Researcher: The target is a group 1 truncated hemoglobin from Verrucomicrobiae.

Target sequence: MNNEETTLYERIGGEDAITGMLDSFYKKVTTDPELSPYFKNVPMDRLQRMQREFFSSATGGPIKYSGRPLAHVHHPLAISSREFQRFTQHLIETLQEKGIDEQDVLDVIARVNLYADEITNDTTVDG

Starting binder: DEFFIFFFFFYYRDDELQEILLEIMIDLLLRRIRKNEGGIEEALARTLRNFNIRDLRAIARLLRRRGSYDARKIIKLVREVIKEKEAQ

A model of the two together, with the target as the first chain:
Amino acid sequence: MNNEETTLYERIGGEDAITGMLDSFYKKVTTDPELSPYFKNVPMDRLQRMQREFFSSATGGPIKYSGRPLAHVHHPLAISSREFQRFTQHLIETLQEKGIDEQDVLDVIARVNLYADEITNDTTVDG
Amino acid sequence: DEFFIFFFFFYYRDDELQEILLEIMIDLLLRRIRKNEGGIEEALARTLRNFNIRDLRAIARLLRRRGSYDARKIIKLVREVIKEKEAQ
């Protein structure tokens, strides 16, 4: 198989799989009492659209992320280490439940981490 | 703008949170290599190529603290990937 021609996006099932994964992921997050308060006043439809774009871009899909980089919204991050770990674990569990194999789960997380870094490095903190 | 903060859990480059992410990734890498399947080294190297050199160095440092044989195997792969990236 030619991995240079088959994107991670395609291997995990493309836009439909990302949409289904994100639906399941945010259901876990918004029902977790330690995480749900962060989402109380969030327009969830808009958030999930931006996350679909982000995950598509990170995995080599056709949709380009159009959201603002973290550096532009540089409020002090009040998220605790425990909350971050729970958030990340919900993502990993969701990928596993959707039948994505262990290698592709690793690749998704690594690509999301790399893409977030690339976006942050392309902007100044004060814009 | 507050929803961008929640969206940015993976964007935020706090050193402590980044280290937690890398520790989670290390646990997954160790789990994979323990299965000792054929072709595992190339598969893990593929994943490691998705990290920048700064994070690869952090992964190697964190793996040295684990000290296991499996951790040393992954450190070797990390060094090979760094060498490839530095040659580009």
């Amino acid at each position: 198989m030619n991995n240079e021609e088959t994107t991670l996006y395609e291997r995990i099932g493309g836009e439909d799989a990302i949409t289904g994964m994100l639906d399941s992921f945010y259901k876990k997050v918004t029902t977790d009492p330690e995480l749900s308060p962060y989402f109380k006043n969030v327009p969830m439809d808009r958030l999930q659209r931006m996350q679909r774009e982000f995950f598509s871009s990170a995995t080599g899909g056709p949709i380009k992320y159009s959201g603002r980089p973290l550096a532009h919204v540089h409020h002090p991050l009040a998220i605790s280490s425990r909350e971050f770990q729970r958030f990340t674990q919900h993502l990993i569990e969701t990928l596993q439940e959707k039948g994505i194999d262990e290698q592709d789960v690793l690749d998704v997380i690594a690509r999301v981490n790399l893409y977030a870094d690339e976006i942050t490095n392309d902007t100044t903190v004060d814009g | 703008d507050e929803f961008f903060i929640f969206f940015f859990f993976f964007y935020y480059r706090d050193d402590e949170l980044q280290e937690i992410l890398l520790e989670i990734m290390i646990d997954l890498l160790l789990r994979r290599i323990r299965k000792n399947e054929g072709g595992i080294e190339e598969a893990l190297a593929r994943t490691l190529r998705n990290f920048n050199i700064r994070d690869l160095r952090a992964i190697a440092r964190l793996l040295r603290r684990r000290g296991s044989y499996d951790a040393r195997k992954i450190i070797k792969l990390v060094r090979e990937v760094i060498k490839e990236k530095e040659a580009q």

Modeller: All structures and binding effects here are model predictions, so experiments might show something different.

Researcher: What happens with F7V, F8K, F9M and R46F in the binder?

Modeller: Predicted binding is greatly reduced. The pose shifts: in helix 1, V7 takes over the target's L70 from position 8, K8 moves to target V73 and P76, and M9 reaches target I79, F84 and F87. In helix 3, F46 gives up arginine's salt bridges to target D104 and D107, which may outweigh the new packing.

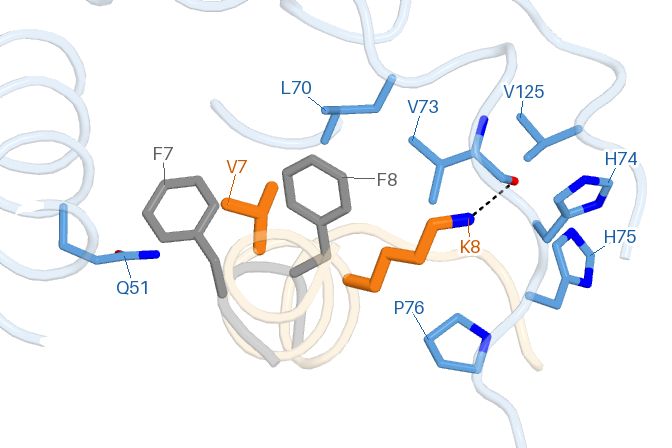
F8K and F7V near target L70, V73 and P76, with old side chains gray, new ones orange and target residues blue. The close-ups each come from a single predicted structure, whose polar contacts are dashed; the text goes by what most predictions agree on, which may be fewer bonds.

Researcher: What about F3L, F4W, F6W and N50D?

Modeller: This variant scores far below the start and has no reliable pose. The original phenylalanines cover target Y38, F39, V42, P43 and M50. Tryptophans might be too bulky there, but no single substitution can be blamed.

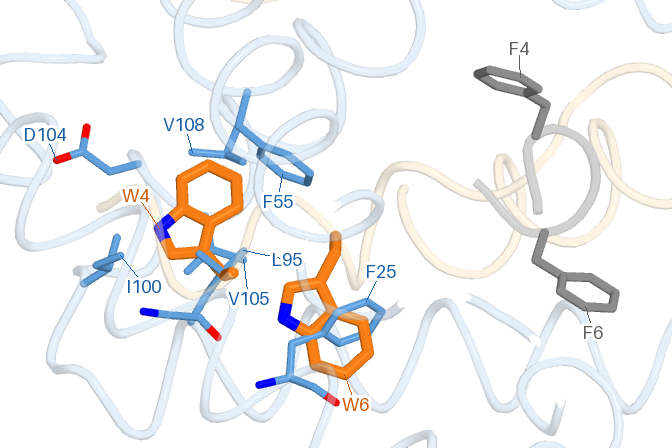
F6W and F4W laid onto the earlier pose, with target M21, F25 and F55.

Researcher: And F6L, L17M, I24N and D55Q?

Modeller: They are predicted to be strongly deleterious, and the binder's placement becomes uncertain. In the start, L17 and I24 of helix 2 rest against target F84 and T88, while D55 of helix 4 hydrogen-bonds to target N113. A polar asparagine at 24 could weaken that hydrophobic helix face.

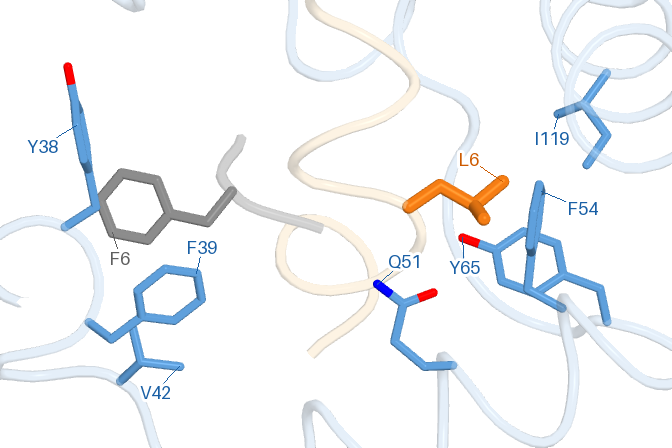
F6L laid onto the earlier pose, near target Y38, F39 and V42.

Researcher: How do F8M, L28W, L44M and F51M fare?

Modeller: Far below the start. The binder's F8, L28 and F51 originally meet target L70, L106 and A110, respectively. The replacements are still hydrophobic, so shape may matter, though there is no dependable pose to confirm it.

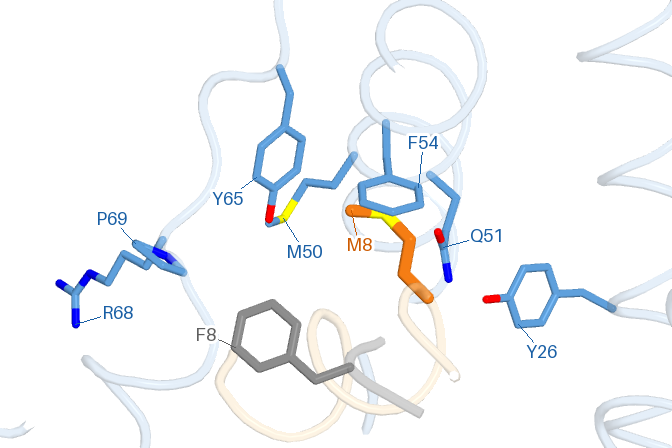
F8M laid onto the earlier pose, near target M50, F54 and Y65.

Researcher: What does N50M do alone?

Modeller: It is predicted to impair binding severely. This helix 3 position keeps its packing against target A110 and R111 and adds D107, but the binder's N52 and D55 lose their hydrogen bonds to target D117 and N113. Methionine may gain contact at the expense of its polar neighbours.

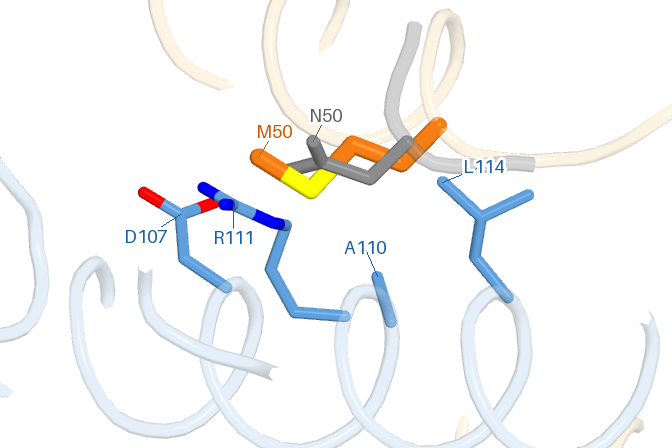
N50M beside target D107, A110 and R111.

Researcher: And F8Y alone?

Modeller: Predicted binding is improved, making this the running best. As the pose shifts, the ring leaves target L70 for P76, L77 and I79 and hydrogen-bonds to the L77 backbone. Tyrosine's hydroxyl plausibly anchors the ring against this target loop. The binder's E2 also gains a salt bridge to target R46, while its F4 loses packing on target M50.

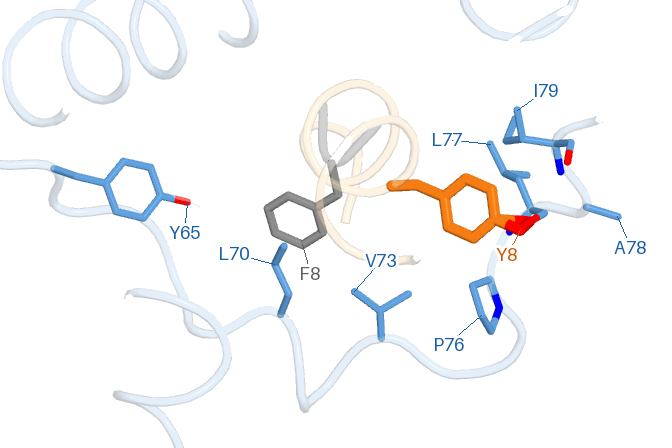
F8Y with target L70, P76, L77 and I79.

Researcher: What comes of adding F3Y, I20V, A43G and N52R?

Modeller: The variant scores above the running best and replaces it. Loop residue R52 lies against target L114 and forms a salt bridge with D117, both of which asparagine only grazed. V20 retains target S81, F84 and Q85, G43 keeps the backbone hydrogen bond to target Q103, and Y3 holds target R46 but releases L47 and M50. The new charge pair may help, although it is not tested alone and the binder's E2 loses its bridge.

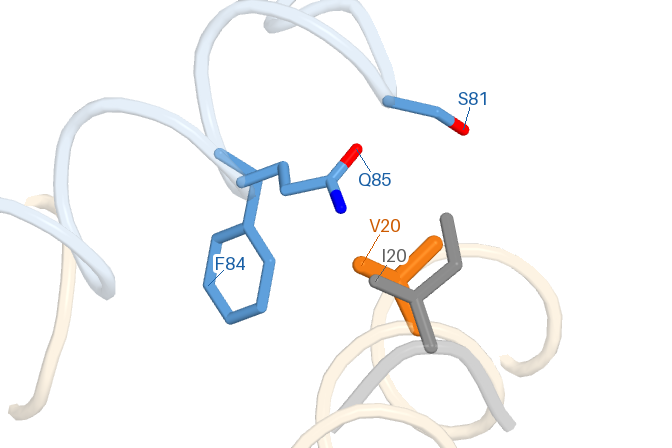
I20V against target S81, F84 and Q85.

Researcher: What is the effect of L29G?

Modeller: Predicted binding is sharply reduced. Helix 2 loses a leucine contact with target L106, the pose moves, and the binder's R13, Q18 and L21 all lose interactions with target N113. Glycine removes packing and tends to loosen helices, which could explain such distant effects.

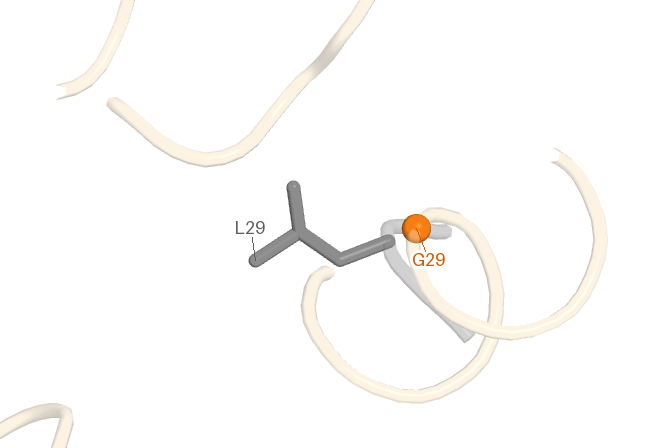
L29G, with the old binder laid onto the new pose.

Researcher: And L17Y, in the same helix?

Modeller: It is predicted to be deleterious. Tyrosine keeps leucine's contacts with target S81 and F84, adds I79 and S80, and hydrogen-bonds to the I79 backbone. These contacts do not explain the decline.

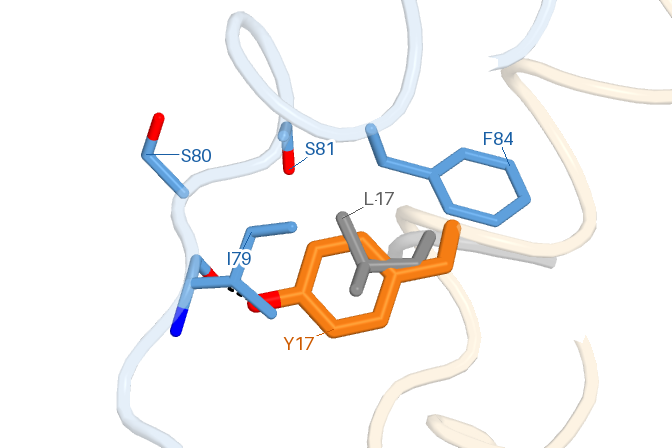
L17Y beside target I79, S80, S81 and F84.

Researcher: What about F4V, I5P, F7G and L21A?

Modeller: Together they score far below the running best. V4 picks up target M50 and P5 trades target V73 for L47, but G7 loses target F87 and A21 loses target N113. Proline and glycine may also destabilize helix 1.

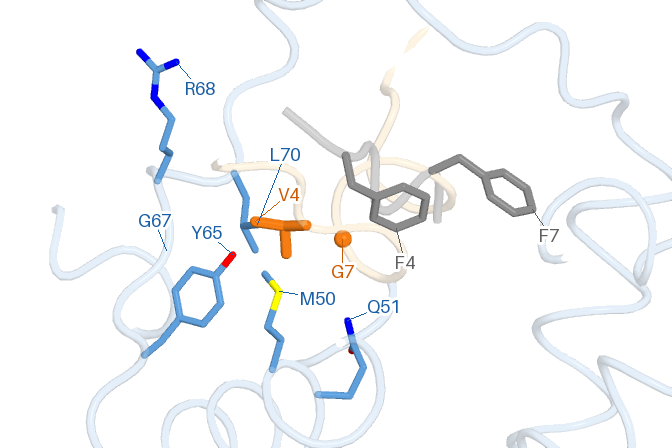
F4V and F7G near target M50 and L70, with the old binder laid onto the new pose.

Researcher: How about F9Y, F10S, L29Y and R52H?

Modeller: This set is predicted to impair binding greatly. Positions 9 and 10 hardly engage the target before or after, and Y29 still meets target L106. H52 replaces the salt bridge to target D117 with a hydrogen bond, and in the shifted pose the binder's R13 and Q18 lose their bonds to target N113. Those polar losses may contribute.

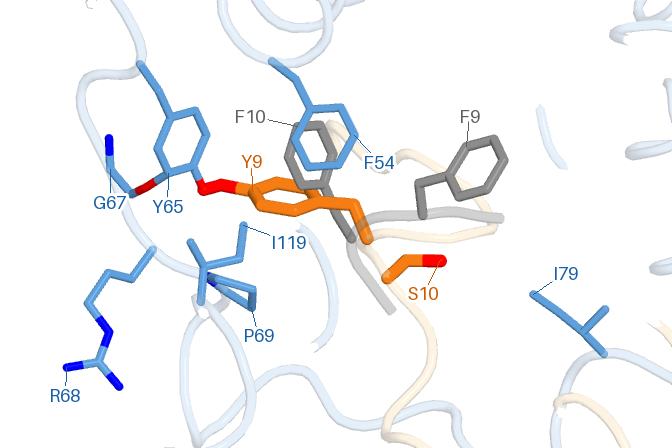
F9Y and F10S with target F54, Y65 and I79.

Researcher: And F4L, F10K, D14L and L28K?

Modeller: Predicted binding is much reduced, with no trustworthy placement. Of the replaced residues, only L28 has a firm contact, with target L106. A charged lysine would probably suit that hydrophobic patch poorly.

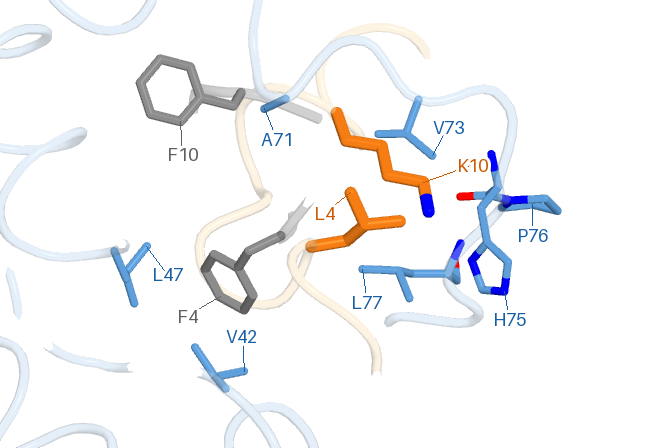
F10K and F4L laid onto the earlier pose, near target V42, V73 and L77.

Researcher: What does K35A do?

Modeller: It is predicted to be neutral, and the running best keeps lysine. Alanine removes a salt bridge from helix 2 to target E102, suggesting that this pair adds little, as is common when water competes for the charges.

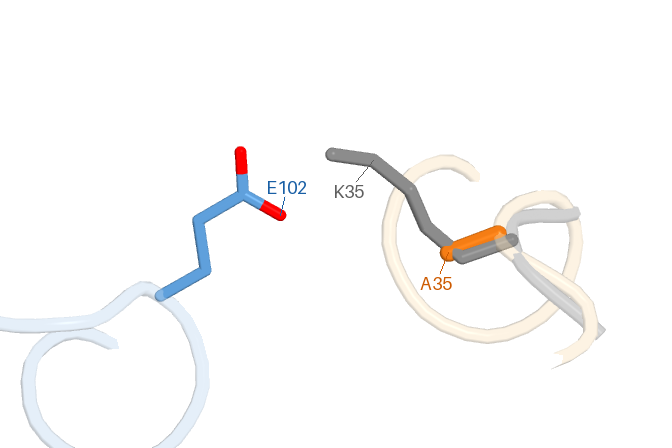
K35A beside target E102.

Researcher: What about F7Q, F9L, Y11W and R54K?

Modeller: They are predicted to be beneficial and are carried forward. In a shifted pose, previously idle positions engage: L9 nestles against target L47, M50, Q51 and Y65, while loop residue W11 meets target F54, F84, F87, L91 and V112 and hydrogen-bonds to Q51. Tryptophan's large ring system seems well suited to that hydrophobic pocket. Q7 leaves target F87 for L77, and K54 stays off the interface. The gain belongs to the whole set.

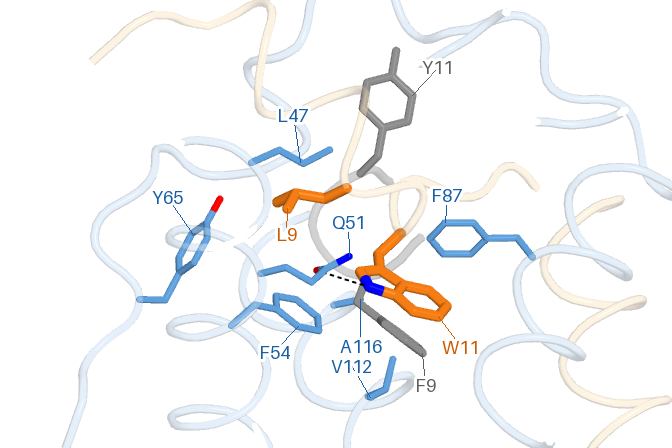
Y11W and F9L among target L47, Q51, F54 and F87, with the old binder laid onto the new pose.

Researcher: And N50E?

Modeller: Predicted binding is essentially unchanged, so N50 stays. Glutamate preserves packing against target A110 and R111 and adds a salt bridge to R111, while the binder's Y3 loses its hydrogen bond to target R68. These changes may offset each other.

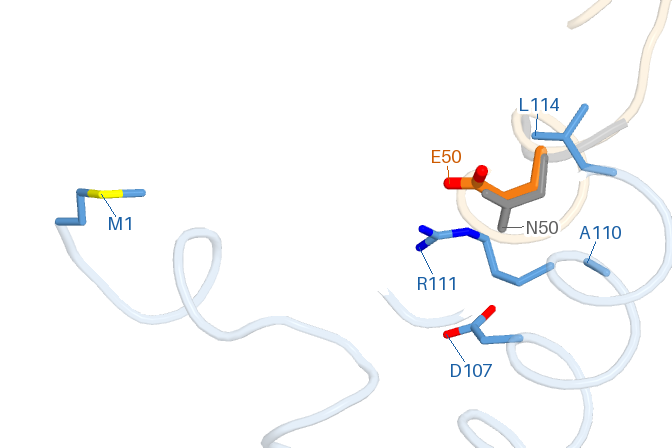
N50E near target D107, A110 and R111.

Researcher: How do D1L, F10L, L17R and L44F fare?

Modeller: They score far below the running best, and the complex cannot be placed with confidence. In the running best, loop residue F10 now sits among target Y38, F39, L77, I79 and F87, a space leucine may fill less well. R17 would also bring a charge to where leucine meets target F84.

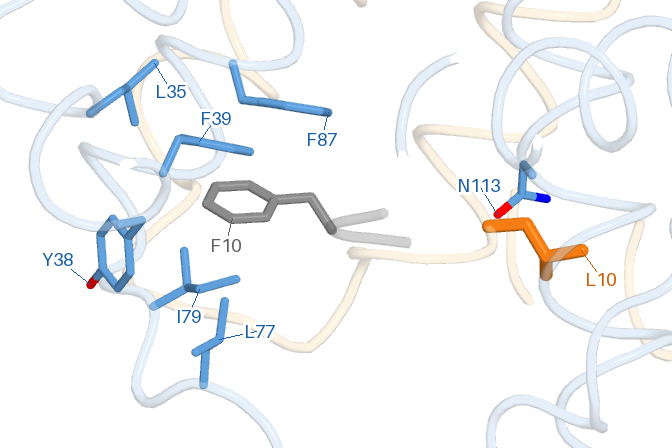
F10L laid onto the earlier pose, among target Y38, F39, I79 and F87.

Researcher: What happens with F10G, W11G, Y12N and T47A?

Modeller: The combination is predicted to be highly deleterious. The pose changes, the glycines vacate the hydrophobic sites of F10 and W11, and N12 loses tyrosine's packing against target L70, P76 and T120. In helix 3, A47 still touches target L106 but lacks threonine's hydrogen bonds to target Q103 and D107. Losing the aromatic rings is a likely contributor.

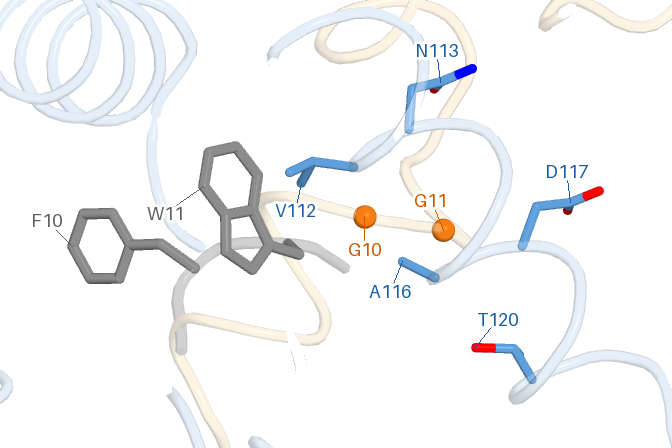
W11G and F10G near target A116, D117 and T120, with the old binder laid onto the new pose.

Researcher: Which design is best overall?

Modeller: The one carrying F3Y, F7Q, F8Y, F9L, Y11W, I20V, A43G, N52R and R54K. It scores far above the start, with a confidently predicted interface.

Final binder: DEYFIFQYLFWYRDDELQEVLLEIMIDLLLRRIRKNEGGIEEGLARTLRNFRIKDLRAIARLLRRRGSYDARKIIKLVREVIKEKEAQ

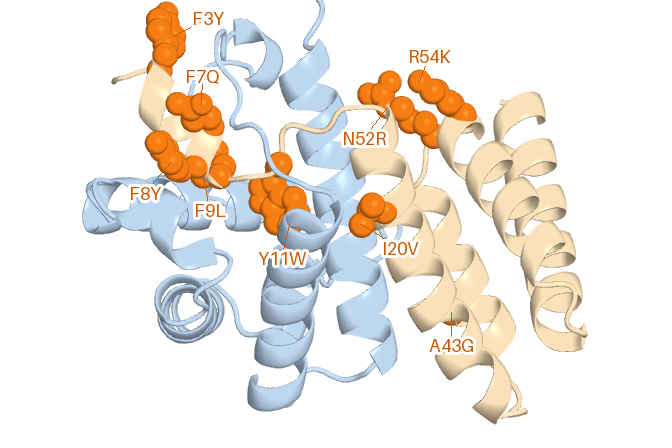
The final complex, with the target pale blue, the binder pale orange and side chains that differ from the start as orange spheres.

Researcher: What does this target want from a binder?

Modeller: The predictions favor large hydrophobic side chains where helix 1 runs into its loop: tyrosine at 8 against target L77, leucine at 9 near target M50, and aromatics at 10 to 12, with F10 and W11 around target F87. Among these, only Y8 has its benefit shown by a single substitution.

Along helix 2, they favor aliphatic residues at 17, 20, 21, 24, 28 and 29, facing target F84, T88 and L106. Polar contacts border that face: the binder's R13, Q18 and D55 bond to target N113, T47 to target Q103 and D107, and R52 pairs with target D117. Alanine at 35 and glutamate at 50 are tolerated.

The predictions argue against glycine at 29, methionine at 50 and tyrosine at 17. From combined substitutions, they also caution against stripping the loop's aromatics or putting charges on the hydrophobic face. Several strongly deleterious variants lose hydrogen bonds to target N113, so new packing appears a poor trade for those bonds.